Nanobody substitutions against Rhodotorula HD2

How can a binder hold a surface that mixes helices with a loop rich in proline and alanine? It has to cover nonpolar patches while finding partners for the charged and polar groups it takes away from water. That is the problem posed to a nanobody by this site on the homeodomain transcription factor HD2 from Rhodotorula. All structures and outcomes here are computed predictions, untested by experiment.

Target sequence: MSSDAPPAVALPPAETALLASTTTHERVLVAQAVFERGTGDYAGVGKLLEGHALLRERGPEWFTADNLGRVFGVLLANAGYDPTTSFPAQAPELRKVAHKYYMDRVHELYEAMQLCQDQFRITYSEIQELKDGKLDWKLTHPDRALPPSPVRPGTALPAADAL

Starting nanobody: EVQLVESGGGLVQPGGSLRLSCAASHFTFSYATMSWVRQAPGKGLEWIGRIDRESDTTYNPSLQSLVTISRDNSKNTLYLQMNSLRAEDTATYYCARHKIGSDYAFDYWGQGTTVTVSS

Structure prediction before any mutation:
């Protein structure tokens, strides 16, 4: 039976929800702006970030010092730091945090590229089946689809949005 | 699609040591943050610890002195070393991949490997 990946991380629910409300690119931008200004100047962080094209969906309340302090506190906790710790501008710890979020974005983009490549392989295989006449069976039995190639053994994951 | 396969479980005497392995495939293992989680019979899930892409580890404080997590990116393998095992360490042990950008959520799990500590 499905054993969707269960949630197992013992972190506070409010912090988990706040983190989940952000995108990976927002996390990079906030971490980089905090690296530039330090944790003592969230008003300056807000000024660096407001008007940024990648943040245009956020309203002005998102860029307040109070909100950015809460957001970055969760980013610190997610990176393994005490969320109440203060760091000056350009602290080495802030550089490491910004790098973590940069690499998370890199990882996300790489996985998106892999999904596109997988879809291309599926489409290419369907084109080859049309050339060979093999899709004639599928056109007469429309509820069936060929598996992706290559087929993997089933994921125990069930993958899963087993959160 | 992502695949995680645990191995190395079995029966062990109290006081013994055991190393579990998790073979990862079909994703770029070196970018991922990975965790070990266990579930004793009839109990909830207990997080053991995680290791990030730079091999920095974070542990459940109650287990920190008993376990060591490591990774070998050249072999796409995650490891859990456990020492001084007790009967309460009897559990199914899972490796899990963290959702990208989150140390709180997992998107893929292995099937688990069972460790039984009994005299």

Numbering runs sequentially along each chain and follows no antibody scheme. Each trial alters the working design, the best variant so far, and is compared with it.

Q: What does D56->F / Y108->R do to the starting nanobody?

A: The pair is computed to be unfavorable and is dropped. It swaps a CDR2 acid for an aromatic ring and a CDR3 ring for a positive charge. Neither version can be placed reliably on the target, so contacts offer no explanation.

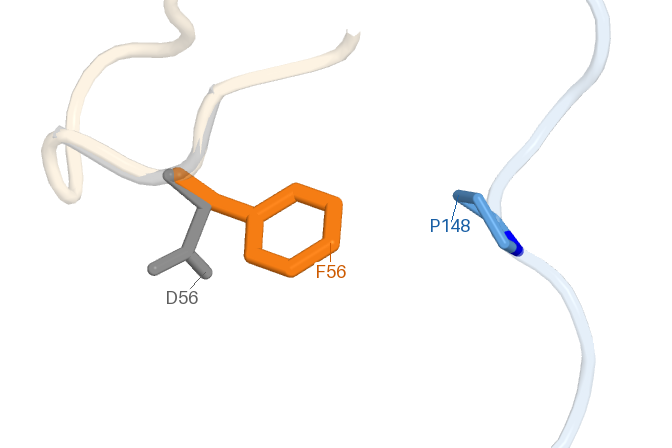
D56->F near target P148, with the old side chain gray, the new one orange and the target blue. Dashes in these pictures mark polar contacts in a single prediction; a bond that most other predictions lack is treated as absent in the text.

Q: How does H26->W / D103->N fare?

A: It is predicted to stabilize the complex greatly and becomes the working design. A defined pose appears, in which CDR3 residue N103 hydrogen-bonds with target N78, using the backbone of each residue. W26 in CDR1 finds no lasting partner. The neutral amide therefore seems the likelier contributor, although the substitutions are not separated.

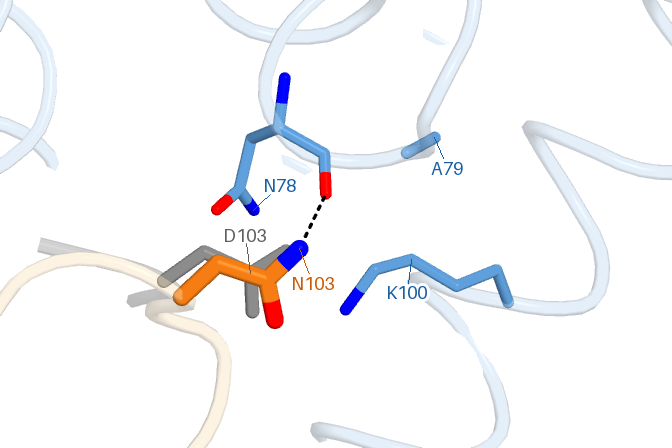
D103->N beside target N78, A79 and K100.

Q: What follows from W26->H / S102->N?

A: Affinity is expected to be enhanced, and both substitutions carry forward. In CDR3, S102 only grazes target L19 and N78, whereas the longer N102 rests against L19. Nearby, binder I100 gains a backbone hydrogen bond to target R27, suggesting a better seated loop. The restored H26 brushes target Q114 and may also contribute.

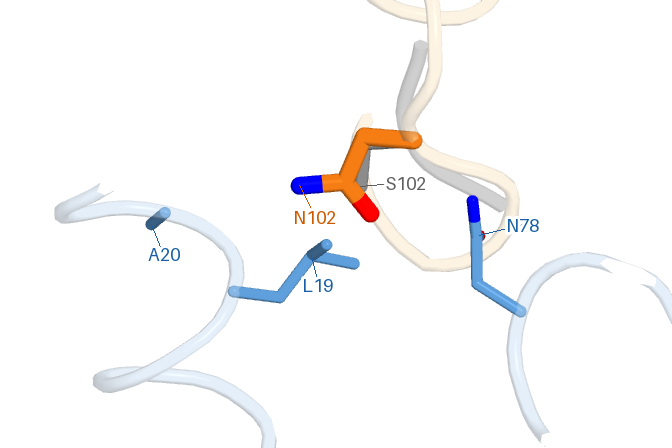
S102->N with target L19, A20 and N78.

Q: What about N102->S / D107->Y, both in CDR3?

A: This is predicted to destabilize the complex severely and is set aside. Serine again only skims target L19, and binder position 107 has no stable contact before or after. The nanobody moves, losing the bond from its I100 to target R27 and the contact of its Y104 with target A10. This fits a preference for asparagine at 102 without proving it.

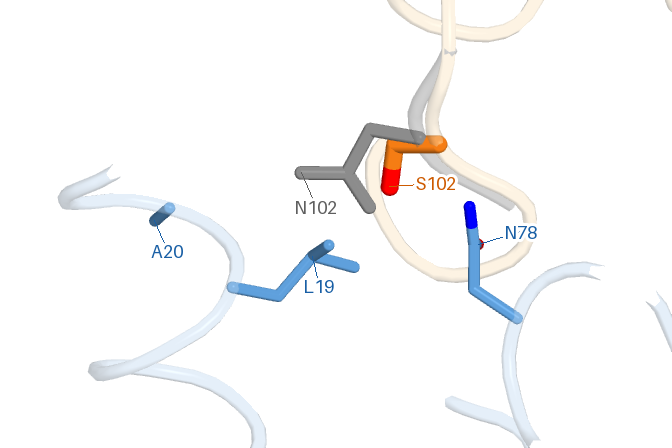
N102->S near target L19, A20 and N78.

Q: What happens with R97->V / D107->Y?

A: Expected affinity is about unchanged, so the working design stays. Valine removes the salt bridge from CDR3 residue R97 to target E111, while Y107 lightly meets target R152 and L157. In the altered pose, binder T28 hydrogen-bonds to E111, which may compensate.

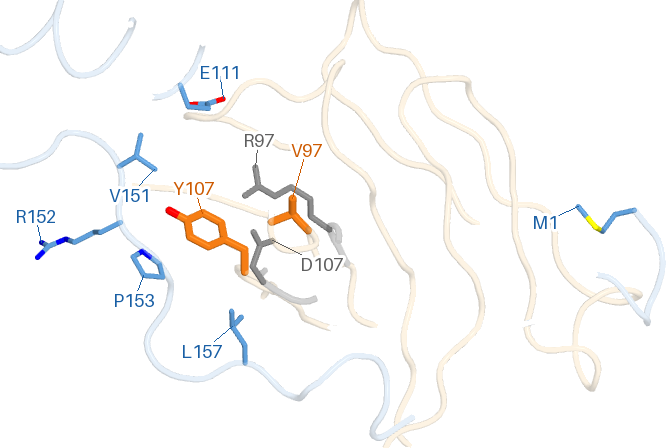
R97->V / D107->Y with target residues including E111, R152 and L157.

Q: How does Y31->S / G101->V / N102->I compare?

A: It is computed to be highly unfavorable and is discarded. Beforehand, Y31 in CDR1 covers target M103, H107 and Y110, the backbone of G101 in CDR3 bonds to target R27 and N78, and N102 lies against target L19. Afterward no reliable pose remains, and the blame cannot be divided.

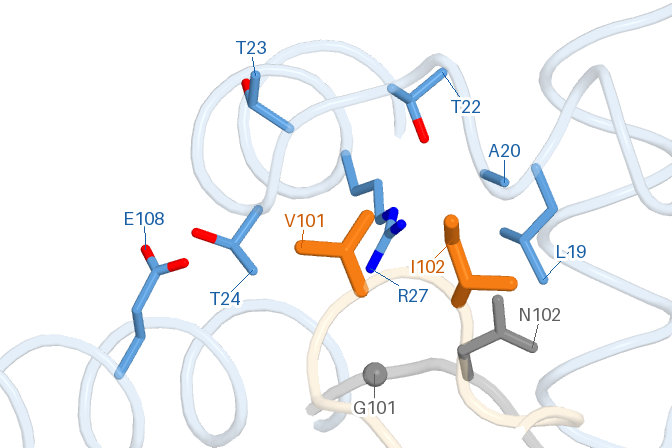
G101->V / N102->I overlaid near target L19, T24 and R27.

Q: What is the effect of N103->R / F106->W in CDR3?

A: The pair is expected to reduce affinity and is not kept. R103 retains a backbone bond to target N78 and reaches target V9 and A77, while the larger ring at 106 adds target P6 to its contact with A5. However, the pose changes and binder I100 loses its bond to target R27, perhaps outweighing those gains.

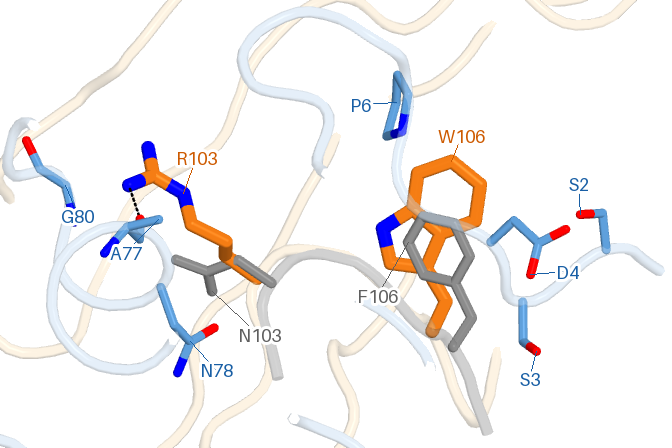
N103->R / F106->W with target P6, A77 and N78.

Q: And E54->F / Y104->G?

A: A large destabilization of the complex is predicted, so neither stays. E54 in CDR2 has no steady partner, but Y104 in CDR3 nestles among target A10, L11, L19 and N78. The variant has no dependable pose, plausibly because glycine leaves that largely nonpolar patch uncovered and loosens the loop.

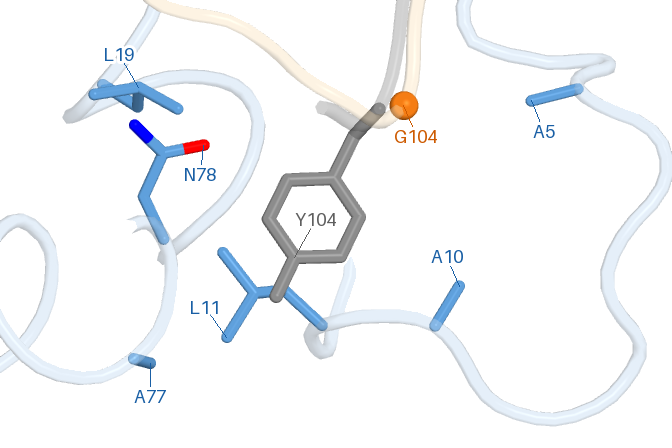
Y104->G overlaid near target A10, L11, L19 and N78.

Q: Does F27->G / G101->V alter the prediction?

A: It is computed to be roughly neutral, leaving the working design in place. CDR1 position 27 makes only glancing contact either way. V101 keeps the backbone bond to target R27 but loses the one to N78. As the binder shifts, its T28 engages target H107 and E111, possibly offsetting the CDR3 losses. Glycine at 101 is thus replaceable in this setting.

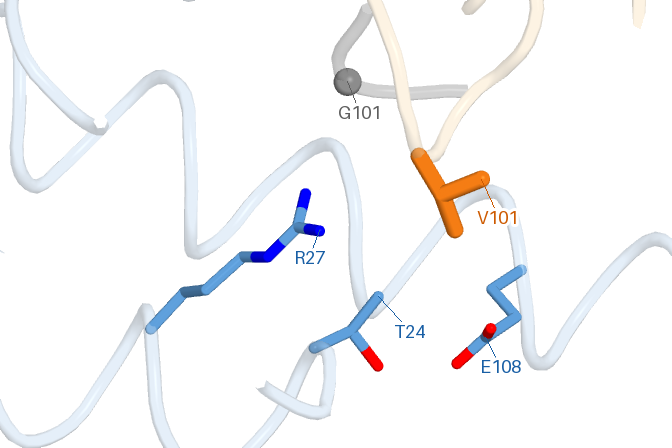
G101->V overlaid near target T24, R27 and E108.

Q: Where does Y31->A / G101->Q / Y108->E lead?

A: It is expected to reduce affinity sharply and is dropped. Q101 adds packing against target T24, R27, Y101 and D104, but A31 retains only target H107 from tyrosine's partners. Binder position 108 loses a faint contact with target A156, and the rearranged complex lacks the salt bridge from binder R97. Glutamine's new contacts apparently cannot make up for the losses.

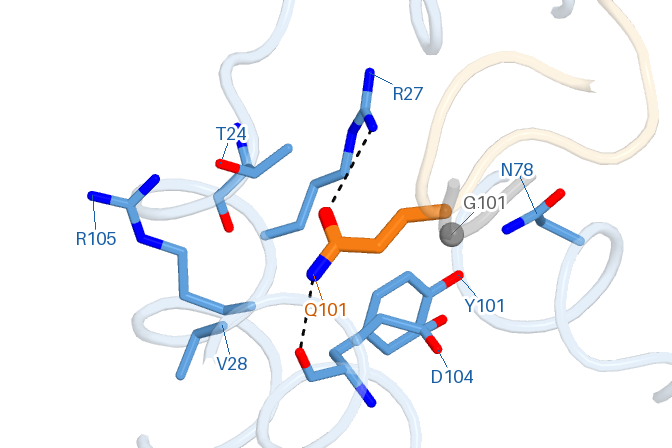
G101->Q among target T24, R27, N78, Y101 and D104.

Q: What comes of Y31->S / G101->N?

A: This pair is computed to be strongly unfavorable and is rejected. With no trustworthy pose, neither the packing at 31 nor the backbone bonds at 101 can be traced. Each variant with a small residue at 31 has fared badly, suggesting that bulk matters there, though each also changes 101.

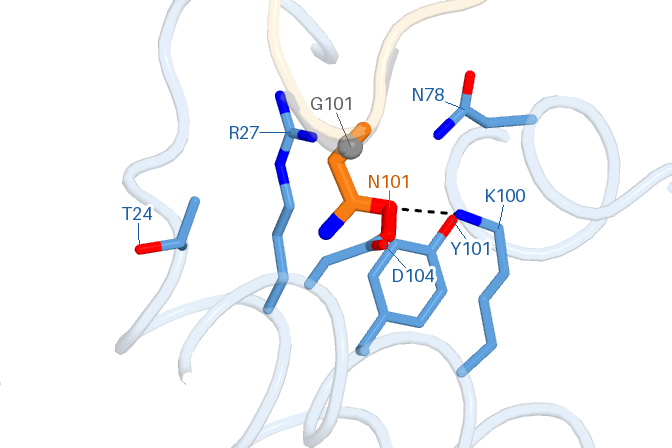
G101->N near target R27, N78 and D104.

Q: How does the complex respond to T28->A / Y31->L / R97->H?

A: The set is predicted to stabilize it and becomes the working design. Where T28 only brushes the target, A28 packs against target Y110 and forms a backbone hydrogen bond to E111. L31 covers less than tyrosine but keeps target H107 and adds a backbone bond to it. H97 gives up the salt bridge and just reaches H107. A closer fit of CDR1 to this helix may explain the gain, though no single substitution can be credited.

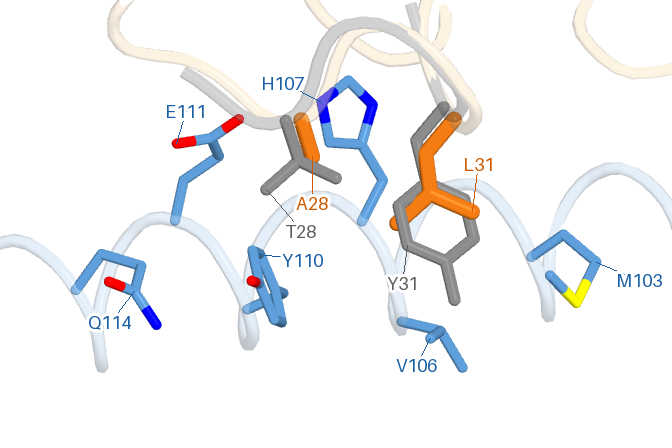
T28->A / Y31->L beside target H107, Y110 and E111.

Q: What does R50->K / R53->K do in CDR2?

A: It is expected to reduce affinity, so both arginines stay. K50 replaces a slight contact at target P6 with a salt bridge to target D4. K53, however, loses arginine's packing on target M103 and its salt bridge with target D104, and backbone bonds from binder L31 and I100 disappear as the pose moves. Charge is conserved, so arginine's reach and shape probably matter.

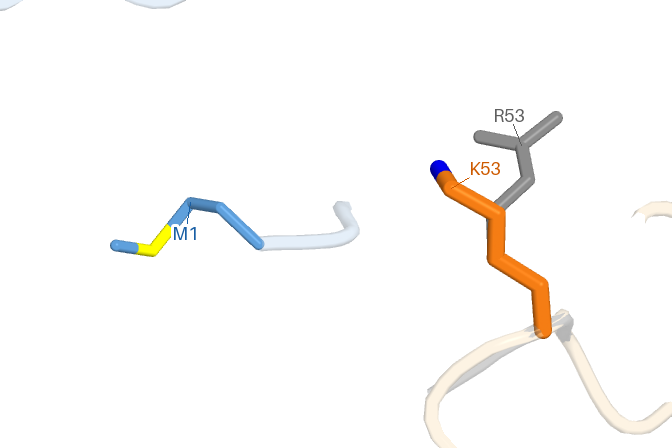
R53->K in an overlay with target M1.

Q: What about L31->T / Y59->F / Y104->L?

A: The combination is predicted to destabilize the complex greatly and is discarded. T31 loses leucine's hold on target H107, and F59 in CDR2 loses a marginal contact with target A8. L104 still meets target L19 and N78 but lacks tyrosine's contacts with V9, A10 and L11 and its hydrogen bond to the A77 backbone. Binder A28 also disengages, so both CDR1 and CDR3 may share the cost.

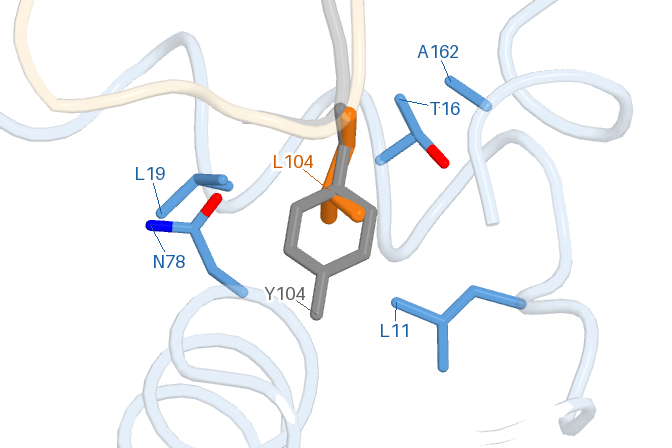
Y104->L overlaid near target L11, L19 and N78.

Q: How does F27->H / I100->Y turn out?

A: It is computed to be unfavorable and is not adopted. Position 27 remains peripheral. I100 fits against target D104, H107 and E108, whereas tyrosine leaves D104 and hydrogen-bonds to target E111. Binder A28 and L31 lose their backbone bonds, suggesting that the larger ring displaces CDR1.

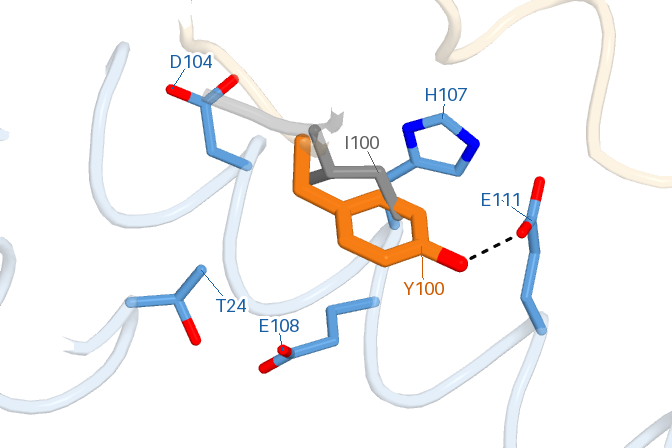
I100->Y with target D104, H107, E108 and E111.

Q: What results from Y104->D / F106->Y?

A: Affinity is expected to be much reduced, and the working design stands. Aspartate trades tyrosine's broad packing for a hydrogen bond to the backbone of target L11, while position 106 stays in light contact only. The shifted binder also loses contacts from its framework W47 to target P6 and P7. A short, charged side chain seems poorly suited to this mostly nonpolar patch.

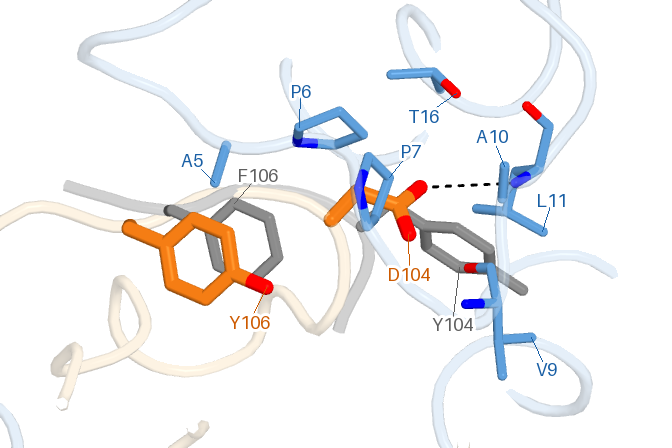
Y104->D / F106->Y near target P6, P7, A10 and L11.

The best design overall carries T28->A / Y31->L / R97->H / S102->N / D103->N and is computed to be far more favorable than the start, with a confidently modelled interface.

Its sequence: EVQLVESGGGLVQPGGSLRLSCAASHFAFSLATMSWVRQAPGKGLEWIGRIDRESDTTYNPSLQSLVTISRDNSKNTLYLQMNSLRAEDTATYYCAHHKIGNNYAFDYWGQGTTVTVSS

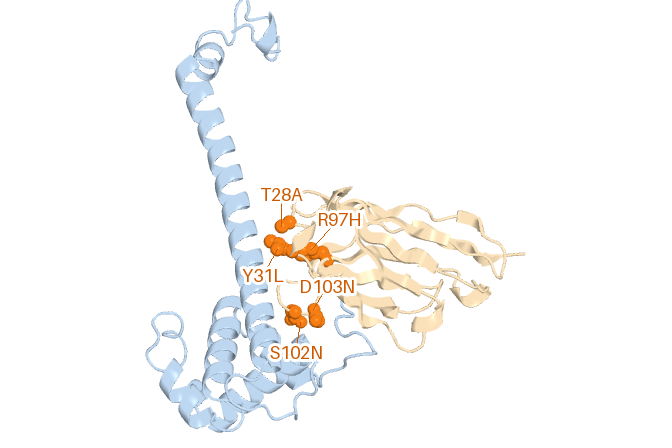
The whole complex, with the target pale blue, the binder pale orange and side chains that differ from the start as orange spheres.

For this target, the predictions favor an interface built around CDR3 positions 100 to 104. Isoleucine at 100 packs against a helix, and the backbones of 100 and 101 bond to target R27. Neutral asparagines at 102 and 103 meet target L19 and N78, and tyrosine at 104 supplies both a broad ring and a hydrogen bond. In CDR1, alanine at 28 and leucine at 31 sit close to target H107, Y110 and E111, while CDR2 arginine 53 pairs with target D104. Framework L45, W47, P61 and W109 offer nonpolar surface to the target's N-terminal loop.

The predictions disfavor small side chains at 31, loss of the ring at 104, tyrosine at 100, lysine at 53 and charge at 103, although each preference is inferred from combined substitutions. They also favor weighing any new contact against what is lost elsewhere when the binder moves.